An arginine on a helix is the most distinctive residue of this site, with acidic side chains from the antibody gathered around it. The target is a single-stranded DNA-binding protein from an Actinomycetes bacterium, possibly just one domain of it, and the binder is an antibody Fv.

Target sequence: MHKAHVNLVDLIGEVSEVPTEVTLPSGEEIIEIRLAVAPTGSAKSSLDVTVREKSLMRRARGLKVGNTIAVQGELRRRFWKSRGSISTRLDIEADSLEKVG

Starting design: VH: EVQLQESGPSLVKPSQTLSLTCSVTGDSVSSGIWSWIRKFPGNKLEYMGYIYSSGGTEYHPSLKSRISITRDTSKNQHYLQLSSVTTEDTATYYCANTLKGYWGEGTLVTVSA VL: DIVLTQSPATLSVTPGDSVSLSCRASQSINDPLHWYQQKSHESPRLLIKYVDESMSGIPSRFSGSGSGTDFTLSINSVETEDFGMYFCQQSNSFPRTFGGGTKLEIK

Co-folded model of the target and the binder:
């Protein structure tokens, strides 16, 4: 890893939907969390957070709509095949997750 | 390496405001969850409250009328103020980021006439 | 408030014994139950977070388990350096709360 490179996302937001367990085409299981983020003076955003690490998935399963959480993670581009072509999406991949409100 | 150090008076008179400073090196108080915990005589711990990255705070309900946790990101410090203290507030006070395992050394504050 | 009840209050053992410390919650906790050690004249030390996730540098003789309302810290073959206070703490509900502690002492 280059020490000069930075890829860091730091979010405080409200869980807006029950976290969804998803099995990817590869067979990998993840959890997706939808966060509502509305900083004072900024537009409201609805952001999707991907949880892959098993210990974090266990934390994610305990979340309820309305919980406030702190998430640190990275922006990553996810690729998959869809009907013979490559689809892509930017994801926020969680490295840490903590309930704060 | 992350280090936390509490500073402030060791003796406070009843009805005064207890003010403590936590100085942090090795991590930024602008990110994460920065907490105050106190330990009473008899080994009882109380999670007093915390400030998190947005500047939001959560306080123990029994303290909500008397407590303020703030920060100064340019000094990399966070602060505890506890107003209207009584002898029941005598405790060792710790600053911490508990789930990252960071704790200050603690400072004994005695509330006495 | 979630009340955490730790038992026993005091546990007297000989080095080499294996022990279990109990933490019972007044309400179900999914995952955010944590364990701390505090030796005399020291700050608390986070041993295990989220039931069973050992912190870096914690000896493997410490392990955590449990779910719902019943949680356990296990120490396999207690060493002399392990004597002190042990606290559980929950961050499931606000306020965050600690248990009353278990004192591990030499017999």
């Amino acid at each position: 890893m280059h020490k000069a490179h930075v890829n860091l996302v730091d979010l405080i937001g409200e869980v807006s939907e029950v976290p969804t367990e998803v099995t990817l085409p590869s067979g990998e299981e993840i959890i997706e969390i939808r966060l509502a983020v509305a900083p004072t003076g900024s537009a409201k955003s609805s952001l999707d957070v991907t949880v892959r690490e098993k210990s974090l998935m266990r934390r994610a399963r305990g979340l309820k709509v309305g919980n406030t959480i702190a998430v640190q993670g990275e922006l990553r581009r996810r690729f998959w095949k869809s009907r013979g072509s490559i689809s892509t999406r930017l994801d926020i991949e969680a490295d840490s997750l903590e309930k704060v409100g | 390496e992350v280090q936390l150090q509490e500073s402030g008076p060791s003796l406070v008179k009843p009805s005064q405001t207890l003010s403590l400073t936590c100085s942090v090196t090795g991590d930024s108080v602008s990110s994460g969850i920065w907490s105050w915990i106190r330990k009473f005589p008899g080994n009882k711990l109380e999670y007093m409250g915390y400030i998190y990255s947005s500047g939001g705070t959560e306080y123990h309900p029994s303290l909500k009328s008397r407590i303020s946790i703030t920060r100064d990101t340019s000094k990399n410090q966070h602060y505890l103020q506890l107003s209207s203290v009584t002898t029941e507030d005598t405790a060792t006070y710790y600053c911490a980021n508990t789930l990252k395992g960071y704790w200050g050394e603690g400072t004994l504050v005695t509330v006495s006439a | 408030d979630i009340v955490l009840t730790q038992s026993p209050a005091t546990l007297s053992v000989t080095p080499g014994d294996s022990v279990s410390l109990s933490c019972r919650a007044s309400q179900s906790i999914n995952d955010p139950l944590h364990w701390y050690q505090q030796k005399s004249h020291e700050s608390p030390r986070l041993l295990i977070k989220y039931v069973d996730e050992s912190m870096s540098g914690i000896p493997s003789r410490f392990s955590g388990s449990g779910s719902g309302t019943d949680f356990t810290l296990s120490i396999n073959s207690v060493e002399t350096e392990d004597f002190g206070m042990y606290f559980c703490q929950q961050s499931n509900s606000f306020p965050r709360t600690f248990g009353g502690g278990t004192k591990l002492e030499i017999k």

HC and LC mark the binder's heavy and light chains, and residues without either label belong to the target. Numbering runs sequentially along each chain. All structures and binding effects here are computed, and none is measured.

That arginine is R58, and it starts out in salt bridges with LC D31, LC D52 and LC E53, the last of which also pairs with R59. On the target's strands, LC R96 pairs with E98, while the HC loops cover I12 and V100 and reach D10 and Q72. Each variant is built on the best design so far, the incumbent, and compared with it.

With HC Y50N, predicted binding is weaker. The tyrosine in CDR-H2 lies against V100 and hydrogen-bonds to its backbone, whereas asparagine makes no lasting contact, probably because it is too short. HC I33 also loses V100. New hydrogen bonds from HC Y52 and HC E58 to the G101 backbone apparently do not compensate.

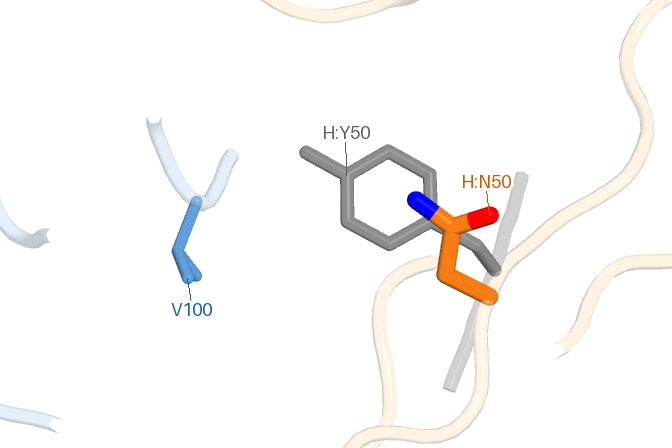
HC Y50N beside target V100, with the old side chain in gray, the new one in orange and the target in blue. Dashes in these pictures mark polar contacts in a single prediction; a bond that most other predictions lack is treated as absent in the text.

HC I33N is computed to be strongly unfavorable. This CDR-H1 isoleucine rests against E98 and V100, and with asparagine there the complex has no reliable predicted arrangement. The two side chains are similar in size, which suggests that the position needs nonpolar surface.

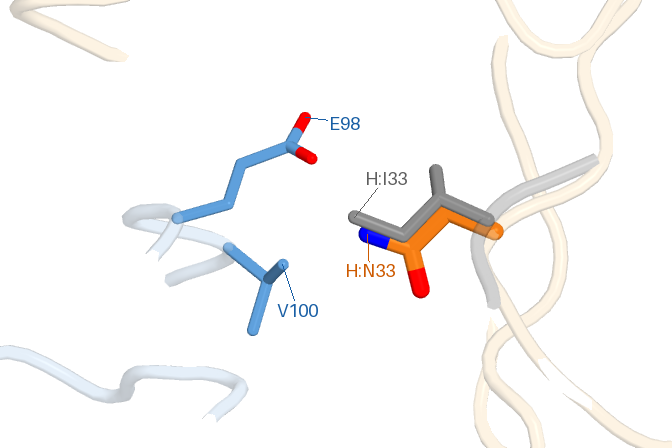
HC I33N overlaid on the incumbent's pose, with target E98 and V100.

For HC Y52D + HC E58Y + HC L99A + LC N30H, predicted affinity rises, making this the incumbent. HC Y58 lays its ring against V100 and G101, which the glutamate only grazed. In CDR-L1, LC H30 keeps the asparagine's contact with G62 and its hydrogen bond to the R58 backbone, adds one to the G62 backbone, and reaches R61.

The other mutations give up contact: HC D52 keeps I12 but loses V100, and HC A99 in CDR-H3 hardly reaches E98, where the leucine sat. The gains presumably outweigh the losses, but no single mutation can take the credit.

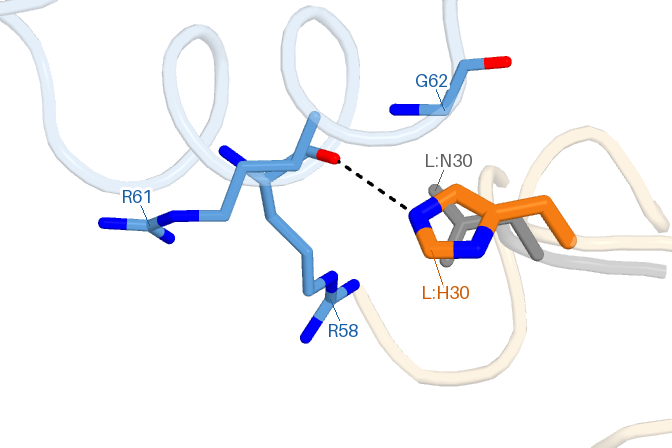
LC N30H with target R58, R61 and G62.

LC H30D leaves predicted binding about the same, so the incumbent keeps histidine. Aspartate stays against G62, gives up R61 and the backbone hydrogen bonds, and forms a salt bridge with K64. It looks like an even trade between different polar interactions.

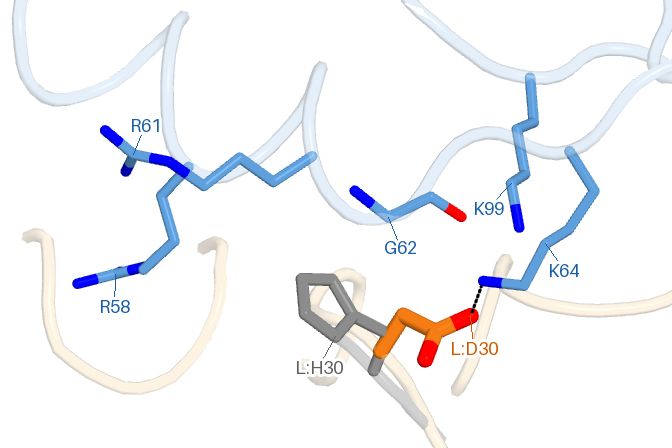
LC H30D with target R58, R61, G62, K64 and K99.

HC I33L + LC H30S + LC D31G + LC D52Y scores far below the incumbent. The variant cannot be placed on the target with confidence. It removes the LC D31 and LC D52 carboxylates that paired with R58, shortens the side chain beside G62 and reshapes the one against E98. Lost charge pairing is a plausible cause, though it is not isolated.

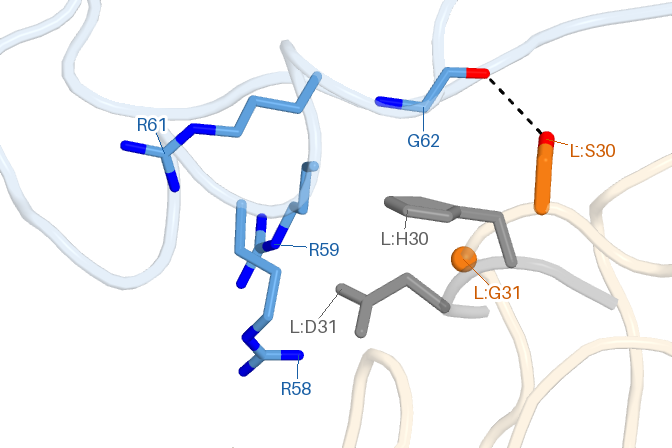
LC H30S + LC D31G with target R58, R59, R61 and G62.

With HC S31I + HC D52E + HC Y58L + LC Y50D, predicted affinity falls sharply. HC I31 touches Q72 without the serine's hydrogen bond, HC E52 stays on I12, and HC L58 keeps V100 but loses G101.

LC D50 retains the backbone hydrogen bond to R58 and trades the tyrosine's packing against R59 for a salt bridge. Meanwhile LC E53 loses its own bridge to R59, so the new acid may merely replace an existing partner. LC H30 also loses its hydrogen bond to G62. HC S53 gains one to D10, and the positive LC K49 no longer sits close to R59, but these do not rescue the combination.

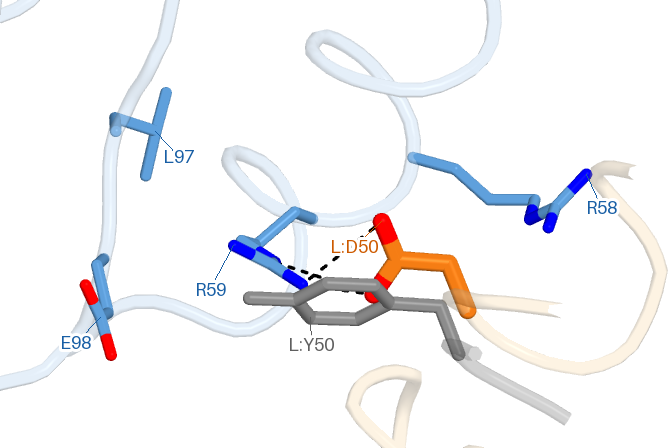
LC Y50D with target R58, R59, L97 and E98.

The LC H30V variant is expected to be a weaker binder. Valine still touches G62, but it misses R61 and its side chain cannot hydrogen-bond to the helix backbone. Aspartate gave up the same contacts without a penalty while gaining a salt bridge, so this position seems to prefer a side chain capable of some polar interaction.

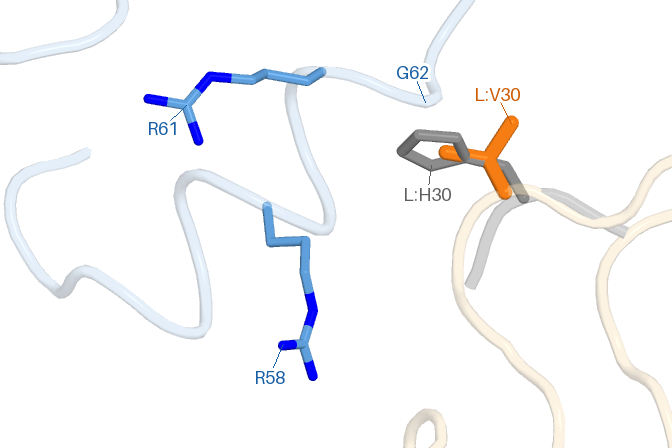
LC H30V with target R58, R61 and G62.

HC Y58V makes predicted binding much weaker. The tyrosine covered V100 and G101 at the end of the target sequence, and with valine no dependable pose emerges. A short, branched side chain probably cannot span that surface. Lost packing may not be the whole story, since the starting design docks with a glutamate that hardly touches it.

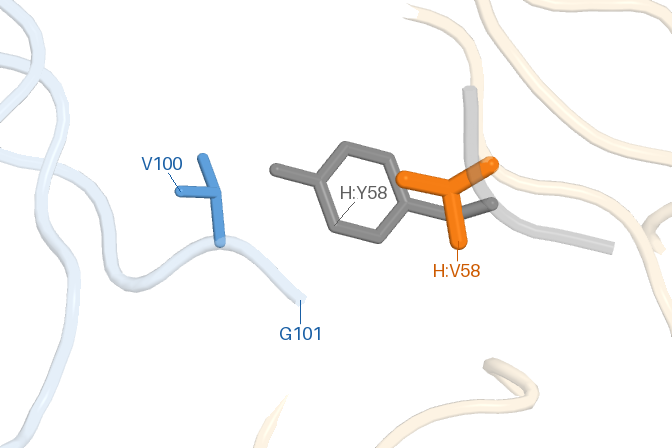
HC Y58V with target V100 and G101.

HC D52V is computed to be favorable and joins the incumbent. Aspartate touched I12 alone, while valine contacts both I12 and V100. The likely benefit is that a nonpolar side chain replaces a charge on a hydrophobic patch. Elsewhere, LC N92 gains a hydrogen bond to K99.

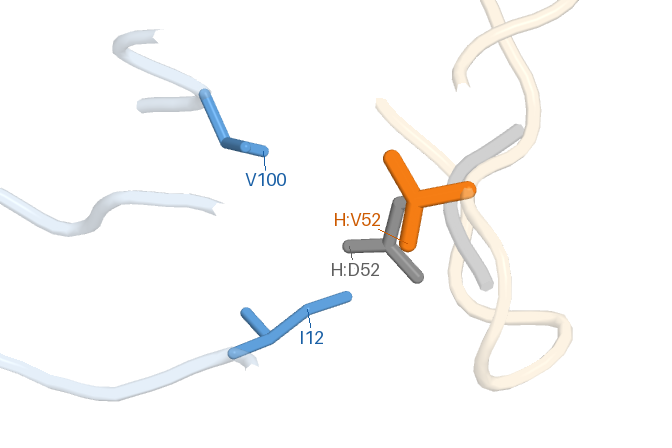
HC D52V with target I12 and V100.

HC S54V scores below the incumbent. Serine and valine both only brush I12, so the contacts do not explain the drop. This CDR-H2 position may simply suit a small, polar residue.

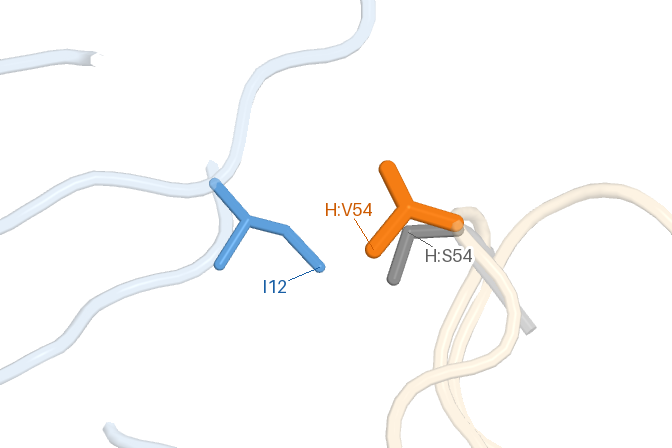
HC S54V with target I12.

With HC G32E, predicted affinity falls a long way. The glycine in CDR-H1 makes only glancing contact with Q72, and the variant has no trustworthy binding geometry. There may be no room for glutamate, or the loop may need a backbone shape that glycine allows.

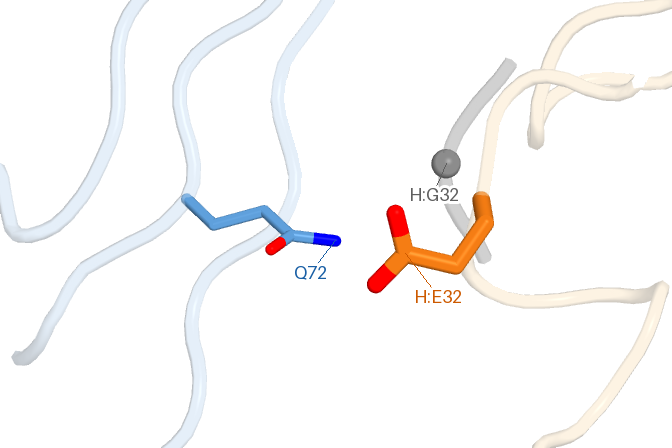
HC G32E overlaid on the incumbent's pose, with target Q72.

Next door, HC S31L gives stronger predicted binding and is carried forward. The serine's hydrogen bond to Q72 disappears, and leucine settles against L8 and D10 instead. That packing appears to be worth more than the hydrogen bond. The earlier isoleucine stayed on Q72, so shape may matter, although it came with other mutations.

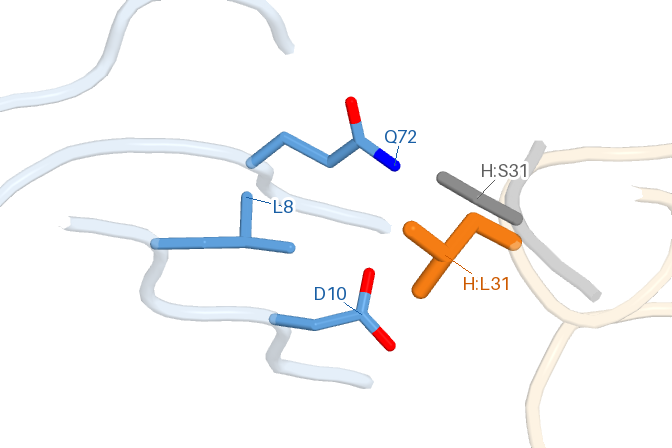
HC S31L with target L8, D10 and Q72.

HC I33A is expected to yield a much weaker binder. Alanine removes most of the side chain that lay against E98 and V100, and the docking becomes uncertain. Taken with the asparagine result, this suggests that the position needs both bulk and hydrophobicity.

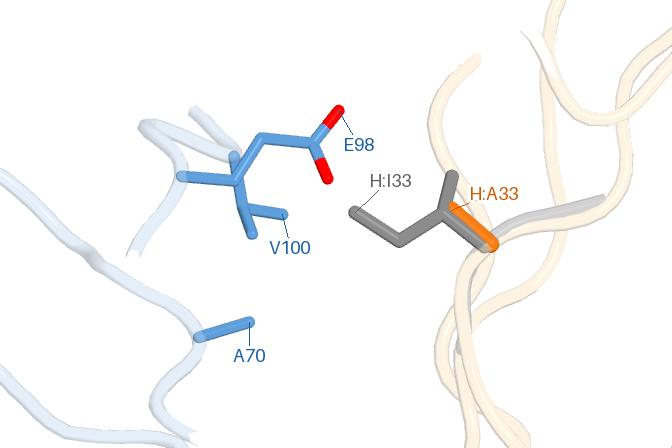
HC I33A overlaid on the incumbent's pose, with target A70, E98 and V100.

HC L31S + HC Y58E + LC H30D + LC P32E is computed to be highly unfavorable. HC S31 hydrogen-bonds to D10 and Q72 in place of the leucine's packing, and HC E58 keeps G101 but loses V100. The backbone hydrogen bond made by HC Y50 shifts from V100 to G101.

LC H30 by now only rests against G62, and its aspartate replacement just skims G62 and K99. LC E32 scarcely reaches K99 from a position where proline had no stable contact, and LC D31 loses its packing against R58. The variant seems to sacrifice packing for acids that find no salt bridges, though the blame cannot be divided.

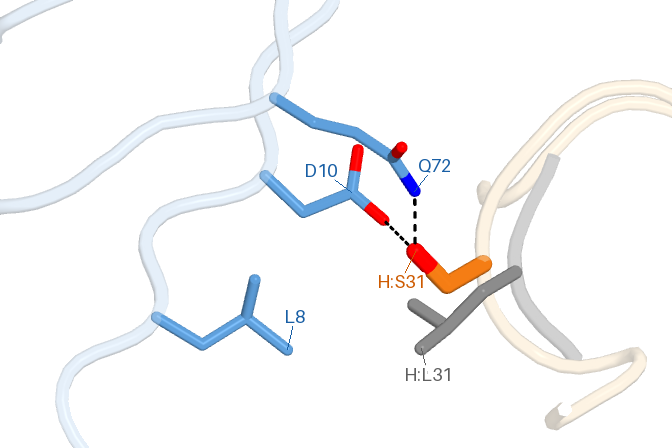
HC L31S with target L8, D10 and Q72.

For LC D31P + LC Y50P + LC D52S + LC S91A, predicted binding is far weaker. No convincing complex is modelled. The aspartates that paired with R58 are gone, as is the ring against R59, while LC S91 had only a marginal contact with K99. Stripping those arginines of partners is a likely cause, but the prolines could also distort their loops.

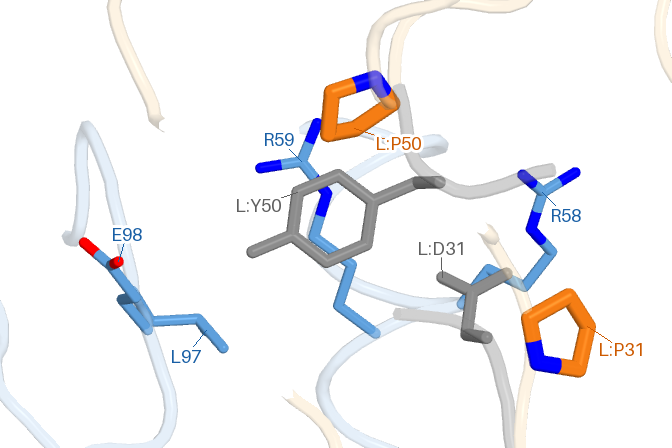
LC Y50P + LC D31P overlaid on the incumbent's pose, with target R58, R59, L97 and E98.

The best design overall is the last incumbent, which carries HC S31L + HC Y52V + HC E58Y + HC L99A + LC N30H relative to the start. Its predicted binding is far stronger than the starting design's, and its interface is modelled with confidence.

Final design: VH: EVQLQESGPSLVKPSQTLSLTCSVTGDSVSLGIWSWIRKFPGNKLEYMGYIVSSGGTYYHPSLKSRISITRDTSKNQHYLQLSSVTTEDTATYYCANTAKGYWGEGTLVTVSA VL: DIVLTQSPATLSVTPGDSVSLSCRASQSIHDPLHWYQQKSHESPRLLIKYVDESMSGIPSRFSGSGSGTDFTLSINSVETEDFGMYFCQQSNSFPRTFGGGTKLEIK

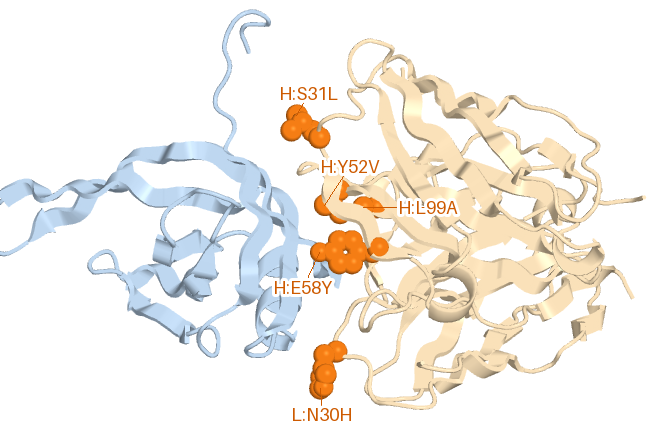
The final complex, with the target in pale blue, the binder in pale orange and the side chains that differ from the start as orange spheres.

Against this target, the predictions favor nonpolar coverage of the strands and charge pairing at the helix. On the strands, that means leucine at HC 31 against L8 and D10, isoleucine at HC 33 against E98 and V100, and valine rather than aspartate at HC 52 against I12. Tyrosines suit HC 50 and HC 58, around V100 and G101. LC R96 on E98, LC N92 on K99 and LC F94 on G101 complete this surface, though none is tested by mutation.

At the helix, the predictions favor keeping the acids at LC 31 and LC 52 and the tyrosine at LC 50 around R58 and R59, on evidence from combined mutations only. The untested LC E53 pairs with the same arginines. LC 30 does better with histidine or aspartate than with valine. The things to avoid are shrinking HC I33 or the HC 50 and HC 58 tyrosines, making HC 33 polar, putting glutamate at HC 32 or valine at HC 54, and giving up packing to add acids.